The target is the FlgN protein from Oscillibacter.

Target sequence: MNKSGFRDYLVFLRDLGATLDEITEVEQKKAEFVQTDDLDGLNECMKREQALSLTMRSCDQKRDAMLLSLGLQGVRLRELLNYAPAEYREETKKTVEQLCRQYALYRGAFEVARDTLECNLHQVEKILRAADPDAGAQTGYQEESPQLPPRLRTDFRA

Starting minibinder: MSRREARRIVRLIAQLISAKLPELNDLAERIRRLAESEDDDDEEFISALREFAREAREKLRRFSERIRL

Structure prediction before any mutation:
């Protein structure tokens, strides 16, 4: 086992954890800016999120390469302690435990993002159905959502 | 709510979606331009929004977590 390379991997894992925290923070700020109609704040969050997405893609590739160089390809995070050199076992345990917590928060934020995308897309689809000339024959009241304007079709002169 | 406010809200939603599905950025930008126009062509706006929604539904079906530990 290359001990210097293993130490470098622990540094990488801590950096990955910090990146996951940044993503989690951005999702929380986006929700606040949507609720207060702060479009400028939302635009800045979306720019930062796009940059973080590129960083995460790079991290995924780097993780695979570092594990391969250590002869640990396919080793899962929770298994990493089993392979740690003796002098790094305590540091590895702390790093793994912290990253597991950070990853759980990140996973929660990802699930919220997916649910939000579904909800947002559903609202767009409702607007489009209300704009369809046939929608009035098939649907009832269209003003139930406070997120989108009622009578959007009338406003657009469809 | 006014027609202008309605278009602002729809633009916001398209931006939120494209932030997570960046392959939709060109379509979201077209919606942004049409929403900010004082042009009365609602048909073009609705057509752009239909295309955006169709593509977004397809991409959301493939939306997945980037890193697994």
């Amino acid at each position: 086992m290359n001990k210097s390379g293993f130490r470098d991997y622990l540094v990488f894992l801590r950096d990955l954890g910090a990146t996951l925290d940044e993503i989690t923070e951005v999702e929380q700020k986006k929700a606040e800016f949507v609720q207060t109609d702060d479009l400028d704040g939302l635009n800045e969050c979306m720019k930062r999120e796009q940059a973080l997405s590129l960083t995460m893609r790079s991290c995924d590739q780097k993780r695979d390469a570092m594990l391969l160089s250590l002869g640990l390809q396919g080793v899962r995070l929770r298994e990493l302690l089993n392979y740690a050199p003796a002098e790094y076992r305590e540091e590895t345990k702390k790093t793994v435990e912290q990253l597991c917590r950070q990853y759980a928060l990140y996973r929660g934020a990802f699930e919220v993002a997916r649910d939000t995308l579904e909800c947002n897309l559903h609202q767009v689809e409702k607007i489009l159905r209300a704009a369809d000339p046939d929608a009035g024959a098939q649907t009832g009241y269209q003003e139930e959502s406070p997120q989108l304007p009622p009578r959007l079709r009338t406003d657009f002169r469809a | 709510m006014s027609r202008r406010e309605a278009r602002r809200i729809v633009r916001l939603i398209a931006q939120l979606i494209s932030a997570k599905l960046p392959e939709l950025n060109d379509l979201a930008e077209r919606i942004r331009r049409l929403a900010e126009s004082e042009d009365d062509d609602d048909e073009e706006f609705i057509s752009a929004l239909r295309e955006f929604a169709r593509e977004a539904r397809e991409k959301l079906r493939r939306f997945s977590e980037r890193i697994r530990l």

Every structure and effect described here comes from structure prediction, and binding has not been measured.

The first variant is S64E+E65P+I67V, in the binder's C-terminal tail. Ser64 grazes the target's Phe110, Glu65 hydrogen-bonds to its Tyr103 and pairs with its Arg107, and Ile67 lies against its Leu16 and Met56. The ranking is essentially unchanged, so the starting design remains the template, the best design so far. Pro65 loses the polar bonds but still rests on the target's Tyr106, Arg107 and Phe110, while Val67 adds a backbone hydrogen bond to Tyr106. These changes may offset each other.

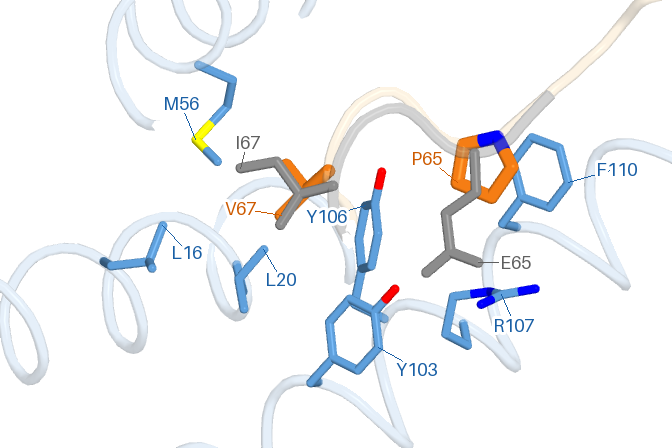
I67V and E65P near the target's Met56, Tyr103, Tyr106 and Phe110, with old side chains gray, new ones orange and target residues blue. In every panel, a dashed line is a polar contact in that particular model; the text follows the consensus of the predictions, so the two can differ.

A53S+I67T changes helix 3's Ala53, which lightly touches the target's Leu121 to Leu128, along with the tail's Ile67. It ranks worse. The binder shifts, Thr67 only brushes the target's Tyr103 and Arg107, and the binder's Glu65 loses its hydrogen bond. A hydroxyl probably suits the greasy site around position 67 poorly, though Ser53 may contribute.

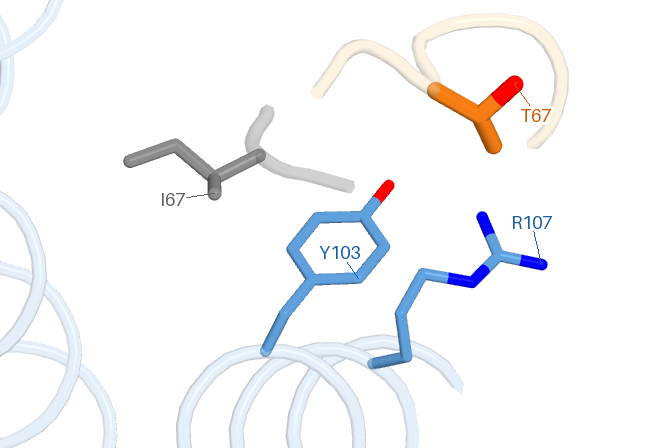
I67T by the target's Tyr103 and Arg107, with the old binder overlaid on the new pose.

In M1I+I9N+A53N, Met1 starts with no stable contact, Ile9 lies on the target's Leu148, and Ala53 skims its Val124 and Leu128. The combination is predicted to destabilize the complex. Ile1 and Asn53 gain packing, but Asn9 has no partner and helix 1 loses contact with the target's Leu42 and Met46. A looser helix 1 may be the cost.

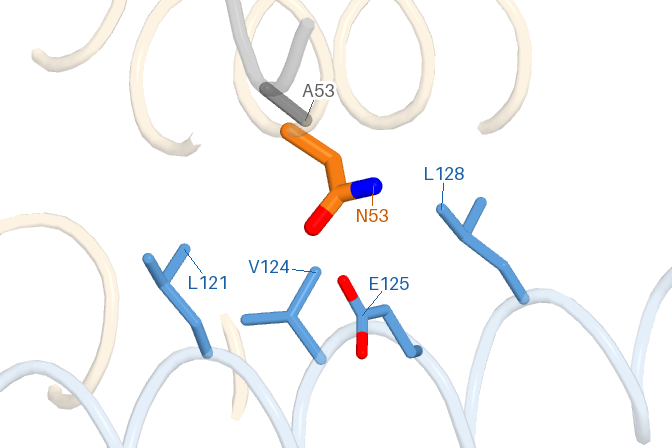
A53N beside the target's Leu121, Val124, Glu125 and Leu128.

V10H+A19V+L69N replaces Val10, at the edge of the target's Ile127, Ala19, on its Met46, and the terminal Leu69, among its Arg63, Leu77, Leu99 and Tyr103. Predicted affinity falls sharply. The variant cannot be placed reliably, so its contacts are unknown. Loss of the leucine anchor is a plausible but unproven cause.

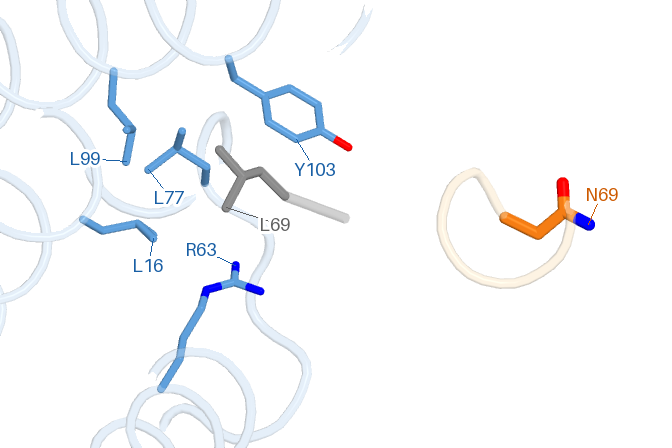
L69N near the target's Leu77, Leu99 and Tyr103, with the variant overlaid on the earlier pose.

A56W+E65L alters helix 3's Ala56, which sits on the target's Leu121, and the tail's Glu65, bonded to its Tyr103 and Arg107. It ranks level with the template, which is kept. Trp56 spreads over the target's Leu117, Asn120 and Val124, but the binder's Ile13 and Ile17 lose contacts there, suggesting that one packing arrangement replaces another. Leu65 holds its place without polar bonds.

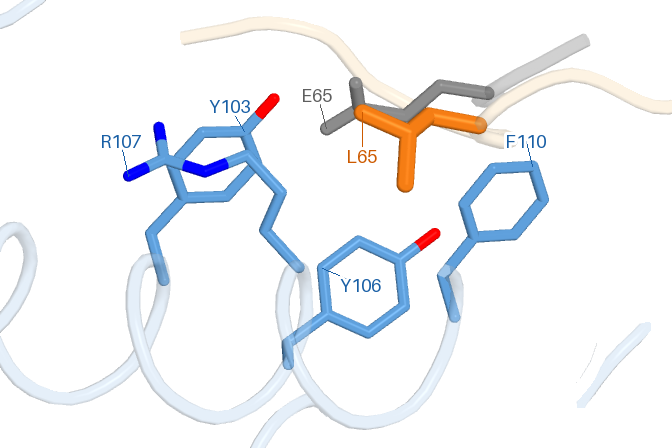
E65L against the target's Tyr103, Tyr106, Arg107 and Phe110.

Next is L12I+K20E+E65P. In helix 1, Leu12 grazes the target's Leu39 and Leu42, and Lys20 pairs with its Glu27 and Glu49 while lying near its Lys30. The tail's Glu65 pairs with the target's Arg107. This variant ranks better and becomes the template. Glu20 now forms a salt bridge with Lys30, though it sits close to both target glutamates. Ile12 has no stable contact and Pro65 packs as in the first variant, so the contacts offer no clear explanation.

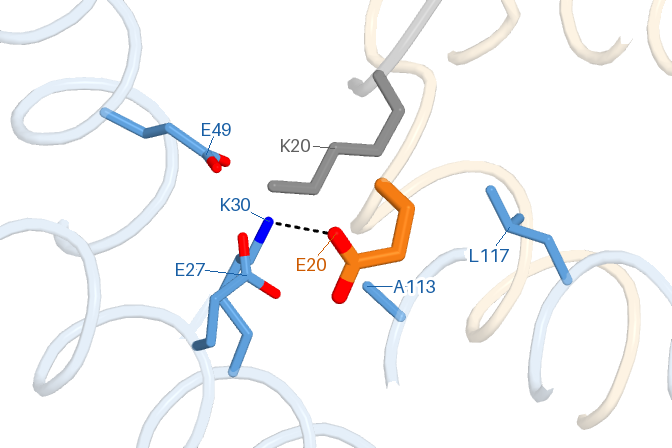
K20E among the target's Glu27, Lys30, Glu49 and Leu117.

L60Q+F63M changes Leu60, which lies on the target's Leu117 and Glu118 from helix 3, and Phe63, on its Phe110, Arg114 and Leu117 from the tail. Predicted affinity holds steady and the template stays. Gln60 keeps Leu117 and hydrogen-bonds to Glu118, while Met63 keeps the phenylalanine's partners. Both seem long and flexible enough to cover the same surface.

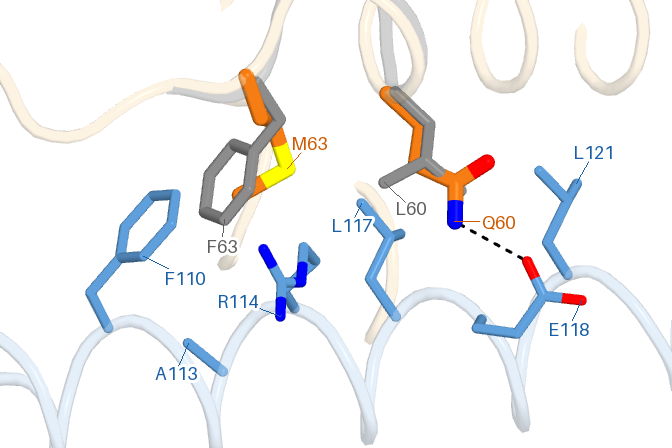
F63M and L60Q along the target's Phe110, Arg114, Leu117 and Glu118.

In E43R+R57K+I67V+R68Q, the binder's Glu43 has no stable contact, Arg57 pairs with the target's Glu118 and Glu125, Ile67 touches its Met56 and Tyr103, and Arg68 binds its Arg63 through a backbone hydrogen bond. The ranking barely moves, and the swaps are not kept. Lys57 retains only the Glu125 bridge, Gln68 preserves the backbone bond, and Val67 gains the target's Leu20 and Tyr106. Gains and losses may cancel.

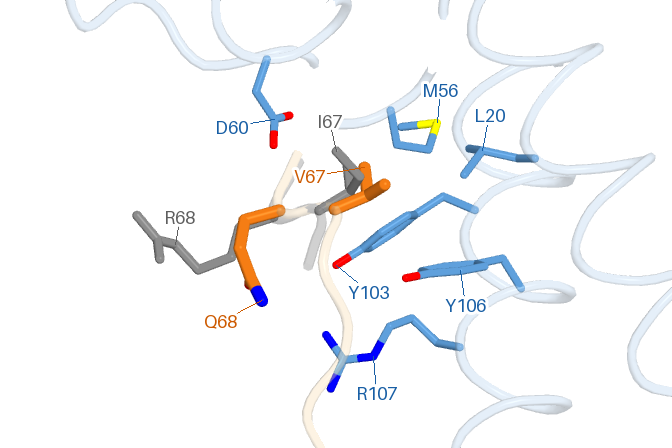
I67V and R68Q near the target's Leu20, Met56, Tyr103 and Tyr106.

L60S+I67K replaces the binder's Leu60, on the target's Leu117 and Glu118, and Ile67, on its Met56 and Tyr103. Predicted affinity falls. Both new residues make only glancing contact, and the binder's Pro65 leaves the target's Tyr106 as the pose shifts. Serine is probably too short, and lysine too polar for its site.

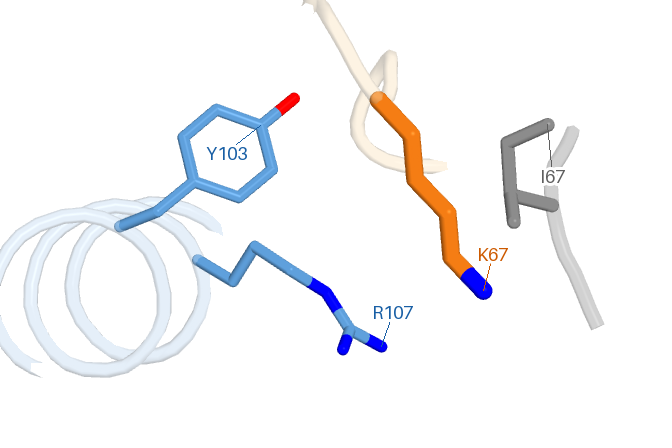
I67K by the target's Tyr103 and Arg107, with the old binder overlaid on the new pose.

L16H+I17Q+R50N+I67E involves helix 1's Leu16, on the target's Val34, and Ile17, on its Leu117, Asn120 and Leu121. The binder's Arg50 lies on the target's Leu128, and Ile67 on its Met56 and Tyr103. The variant ranks far worse. Helix 1 is repositioned, with His16 at the target's Ala113 and Gln17 at its Met46, while Glu67 hardly touches anything. Making several hydrophobic anchors polar likely undoes the fit.

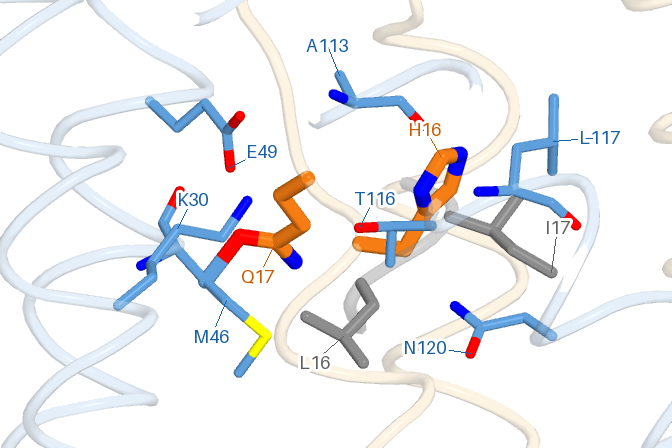
L16H and I17Q near the target's Lys30, Met46, Ala113 and Leu117, with the old binder overlaid on the new pose.

E43Y+L60W changes two helix 3 residues: Glu43, without a stable contact, and Leu60, on the target's Leu117 and Glu118. These swaps are predicted to destabilize the complex. Tyr43 finds no partner, while Trp60 keeps both contacts and adds the target's Arg114. The ring may be too bulky, although the contacts do not show why.

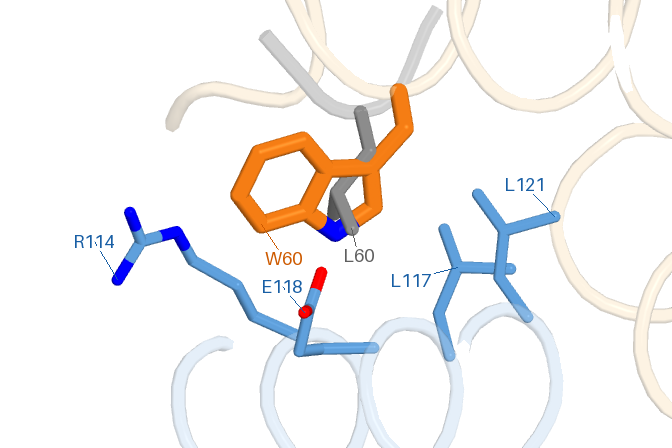
L60W beside the target's Arg114, Leu117, Glu118 and Leu121.

R11L+I13R+Q15N+I17E lies wholly in helix 1. Arg11 has no stable contact, Gln15 brushes the target's Leu39, Ile13 covers its Asn120 and Val124, and Ile17 covers its Leu117, Asn120 and Leu121. It ranks worse than the template. Arg13 hydrogen-bonds to Asn120 but loses Val124, and Glu17 keeps only Leu117. Charges probably fit this largely nonpolar face badly, and Asn15 packing on Leu39 does not compensate.

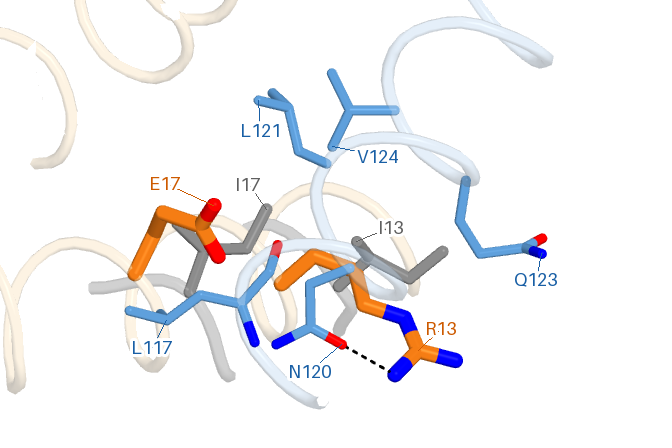
I17E and I13R facing the target's Leu117, Asn120, Leu121 and Val124.

L16Y+I67V changes the binder's Leu16, which touches the target's Val34, and Ile67, on its Met56 and Tyr103. Predicted affinity rises, making this the new template. Tyr16 spans the target's Lys30, Val34, Leu42, Thr116 and Leu117, and the shifted pose brings the binder's Ile12 onto Val34. Val67 again reaches the target's Leu20 and forms backbone bonds to its Tyr103 and Tyr106. Earlier variants with Val67 were neutral, which hints at the tyrosine's role without isolating it.

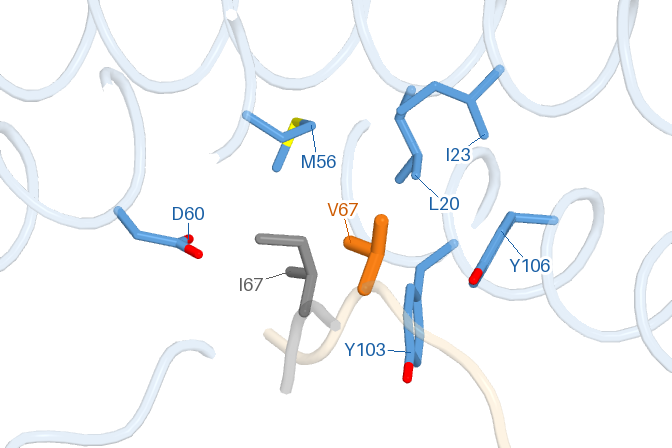
I67V among the target's Leu20, Met56, Tyr103 and Tyr106.

M1V+R66M+V67L+L69E alters both ends of the binder. Met1 touches the target's Ile127, Arg66 pairs with its Glu27 and Glu49, Val67 is bonded to its Tyr103 and Tyr106, and Leu69 packs on its Leu16, Leu99 and Tyr103. The result ranks worse. Met66 has no salt bridges, Leu67 loses the Tyr103 backbone bond, and Glu69 trades the target's leucines for a bridge to its Arg78. A less well seated tail is the likely reason.

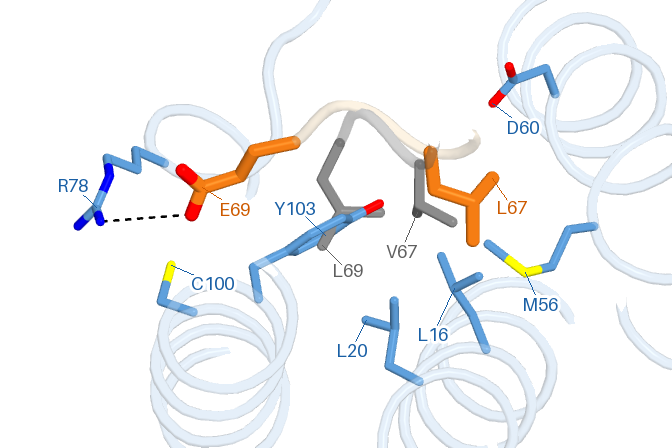
V67L and L69E near the target's Leu20, Met56, Arg78 and Tyr103.

Y16N+F63Y replaces the binder's Tyr16, stretched between the target's Val34 and Leu117, and Phe63, on its Phe110, Arg114 and Leu117. Predicted affinity falls. Asn16 reaches only Val34, and the binder's Ile12 slips off that residue. Tyr63 keeps its packing but loses a backbone bond to Arg114. Asparagine seems too small to bridge the two target helices.

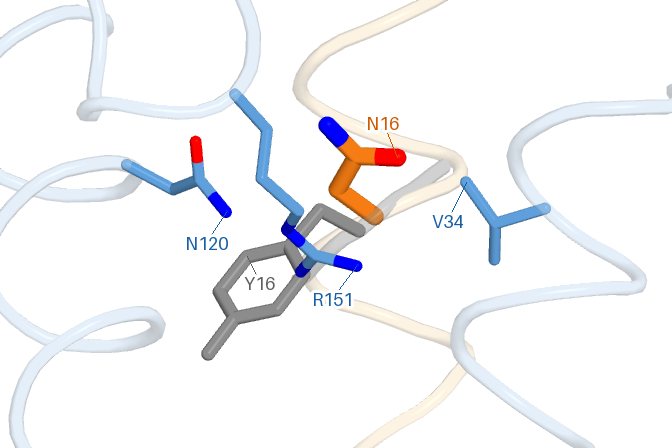
Y16N near the target's Val34, Asn120 and Arg151, with the old binder overlaid on the new pose.

In I12L+Y16F+P65E, the binder's Ile12 starts among the target's Val34, Asp37, Leu39 and Leu42, Tyr16 shares Val34 and Leu42, and Pro65 rests on the target's Tyr106, Arg107 and Phe110. The variant is predicted to destabilize the complex greatly. Leu12 keeps only Leu39, Phe16 loses Val34 and Leu42, and Glu65 has no stable contact. Helix 1 and the tail appear to loosen together. Since Leu12 and Glu65 both occur in the starting design, their effects may depend on the surrounding pose.

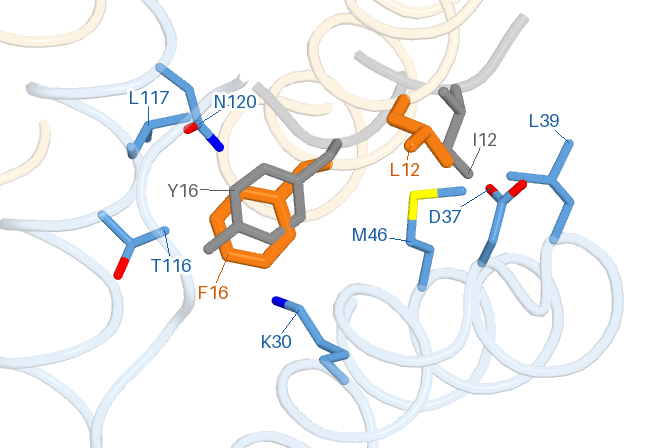
Y16F and I12L near the target's Lys30, Leu39, Thr116 and Leu117.

M1P+Q15V+I17L+R66K changes the binder's Met1, on the target's Ile127, and Gln15, which hydrogen-bonds to its Asn43 and covers its Leu39, Leu42 and Met46. The binder's Ile17 lies on the target's Leu117 and Leu121, and Arg66 pairs with its Glu27 and Glu49 near Lys30. This variant ranks better and takes over as the template. Val15 packs on Leu39, Leu42 and Asn43, Leu17 keeps Leu117, Lys66 retains just a backbone bond to the target's Tyr106, and Pro1 has no stable contact. The binder's Arg8 gains a salt bridge to the target's Asp37. Helix 1 may sit more favorably, but no single swap can be credited.

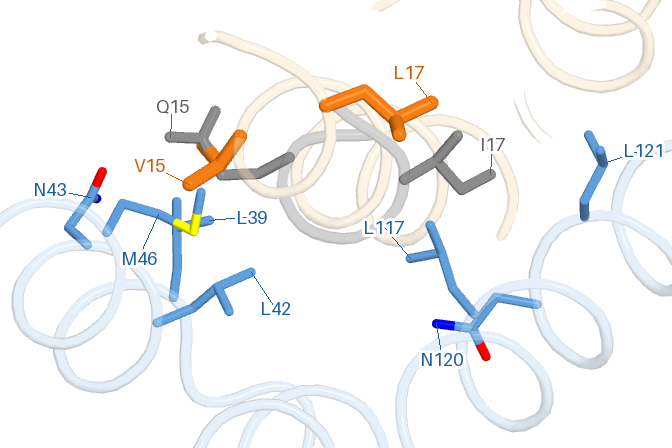
Q15V and I17L near the target's Leu39, Leu42, Asn43 and Leu117.

The best design overall carries M1P+L12I+Q15V+L16Y+I17L+K20E+E65P+R66K+I67V. It ranks far better than the start, and its interface is predicted with confidence.

Final sequence: PSRREARRIVRIIAVYLSAELPELNDLAERIRRLAESEDDDDEEFISALREFAREAREKLRRFSPKVRL

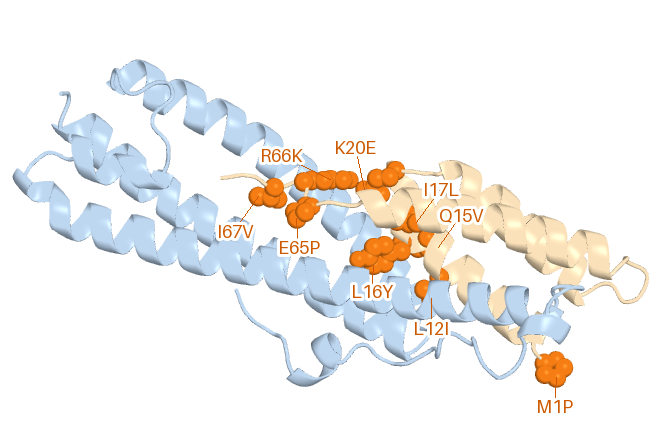
The final complex, with the target pale blue, the binder pale orange and side chains that differ from the start as orange spheres.

The predictions favor a mostly hydrophobic binding face. In helix 1, Ile12 and Val15 cover the target's Leu39 and Leu42, Tyr16 bridges its Val34 and Leu117, and aliphatic residues at 9, 13 and 17 line the target helix from Leu117 to Val124. Helix 3 extends that cover to the target's Leu128 with Ile46, Leu49, Ala56 and a medium-sized residue at 60, leucine or glutamine. Salt bridges flank this core, from the binder's Arg8 to the target's Asp37 and from Arg57 to the target's Glu125.

In the tail, the predictions favor phenylalanine or methionine at 63 and proline at 65 against the target's Phe110, valine at 67 with backbone bonds to its Tyr103 and Tyr106, and leucine at 69 against its Leu99. They disfavor variants with polar or charged residues at binder positions 9, 13, 17, 53, 67 or 69, serine or tryptophan at 60, or histidine, asparagine or phenylalanine at 16, although each of these was tried only alongside other swaps.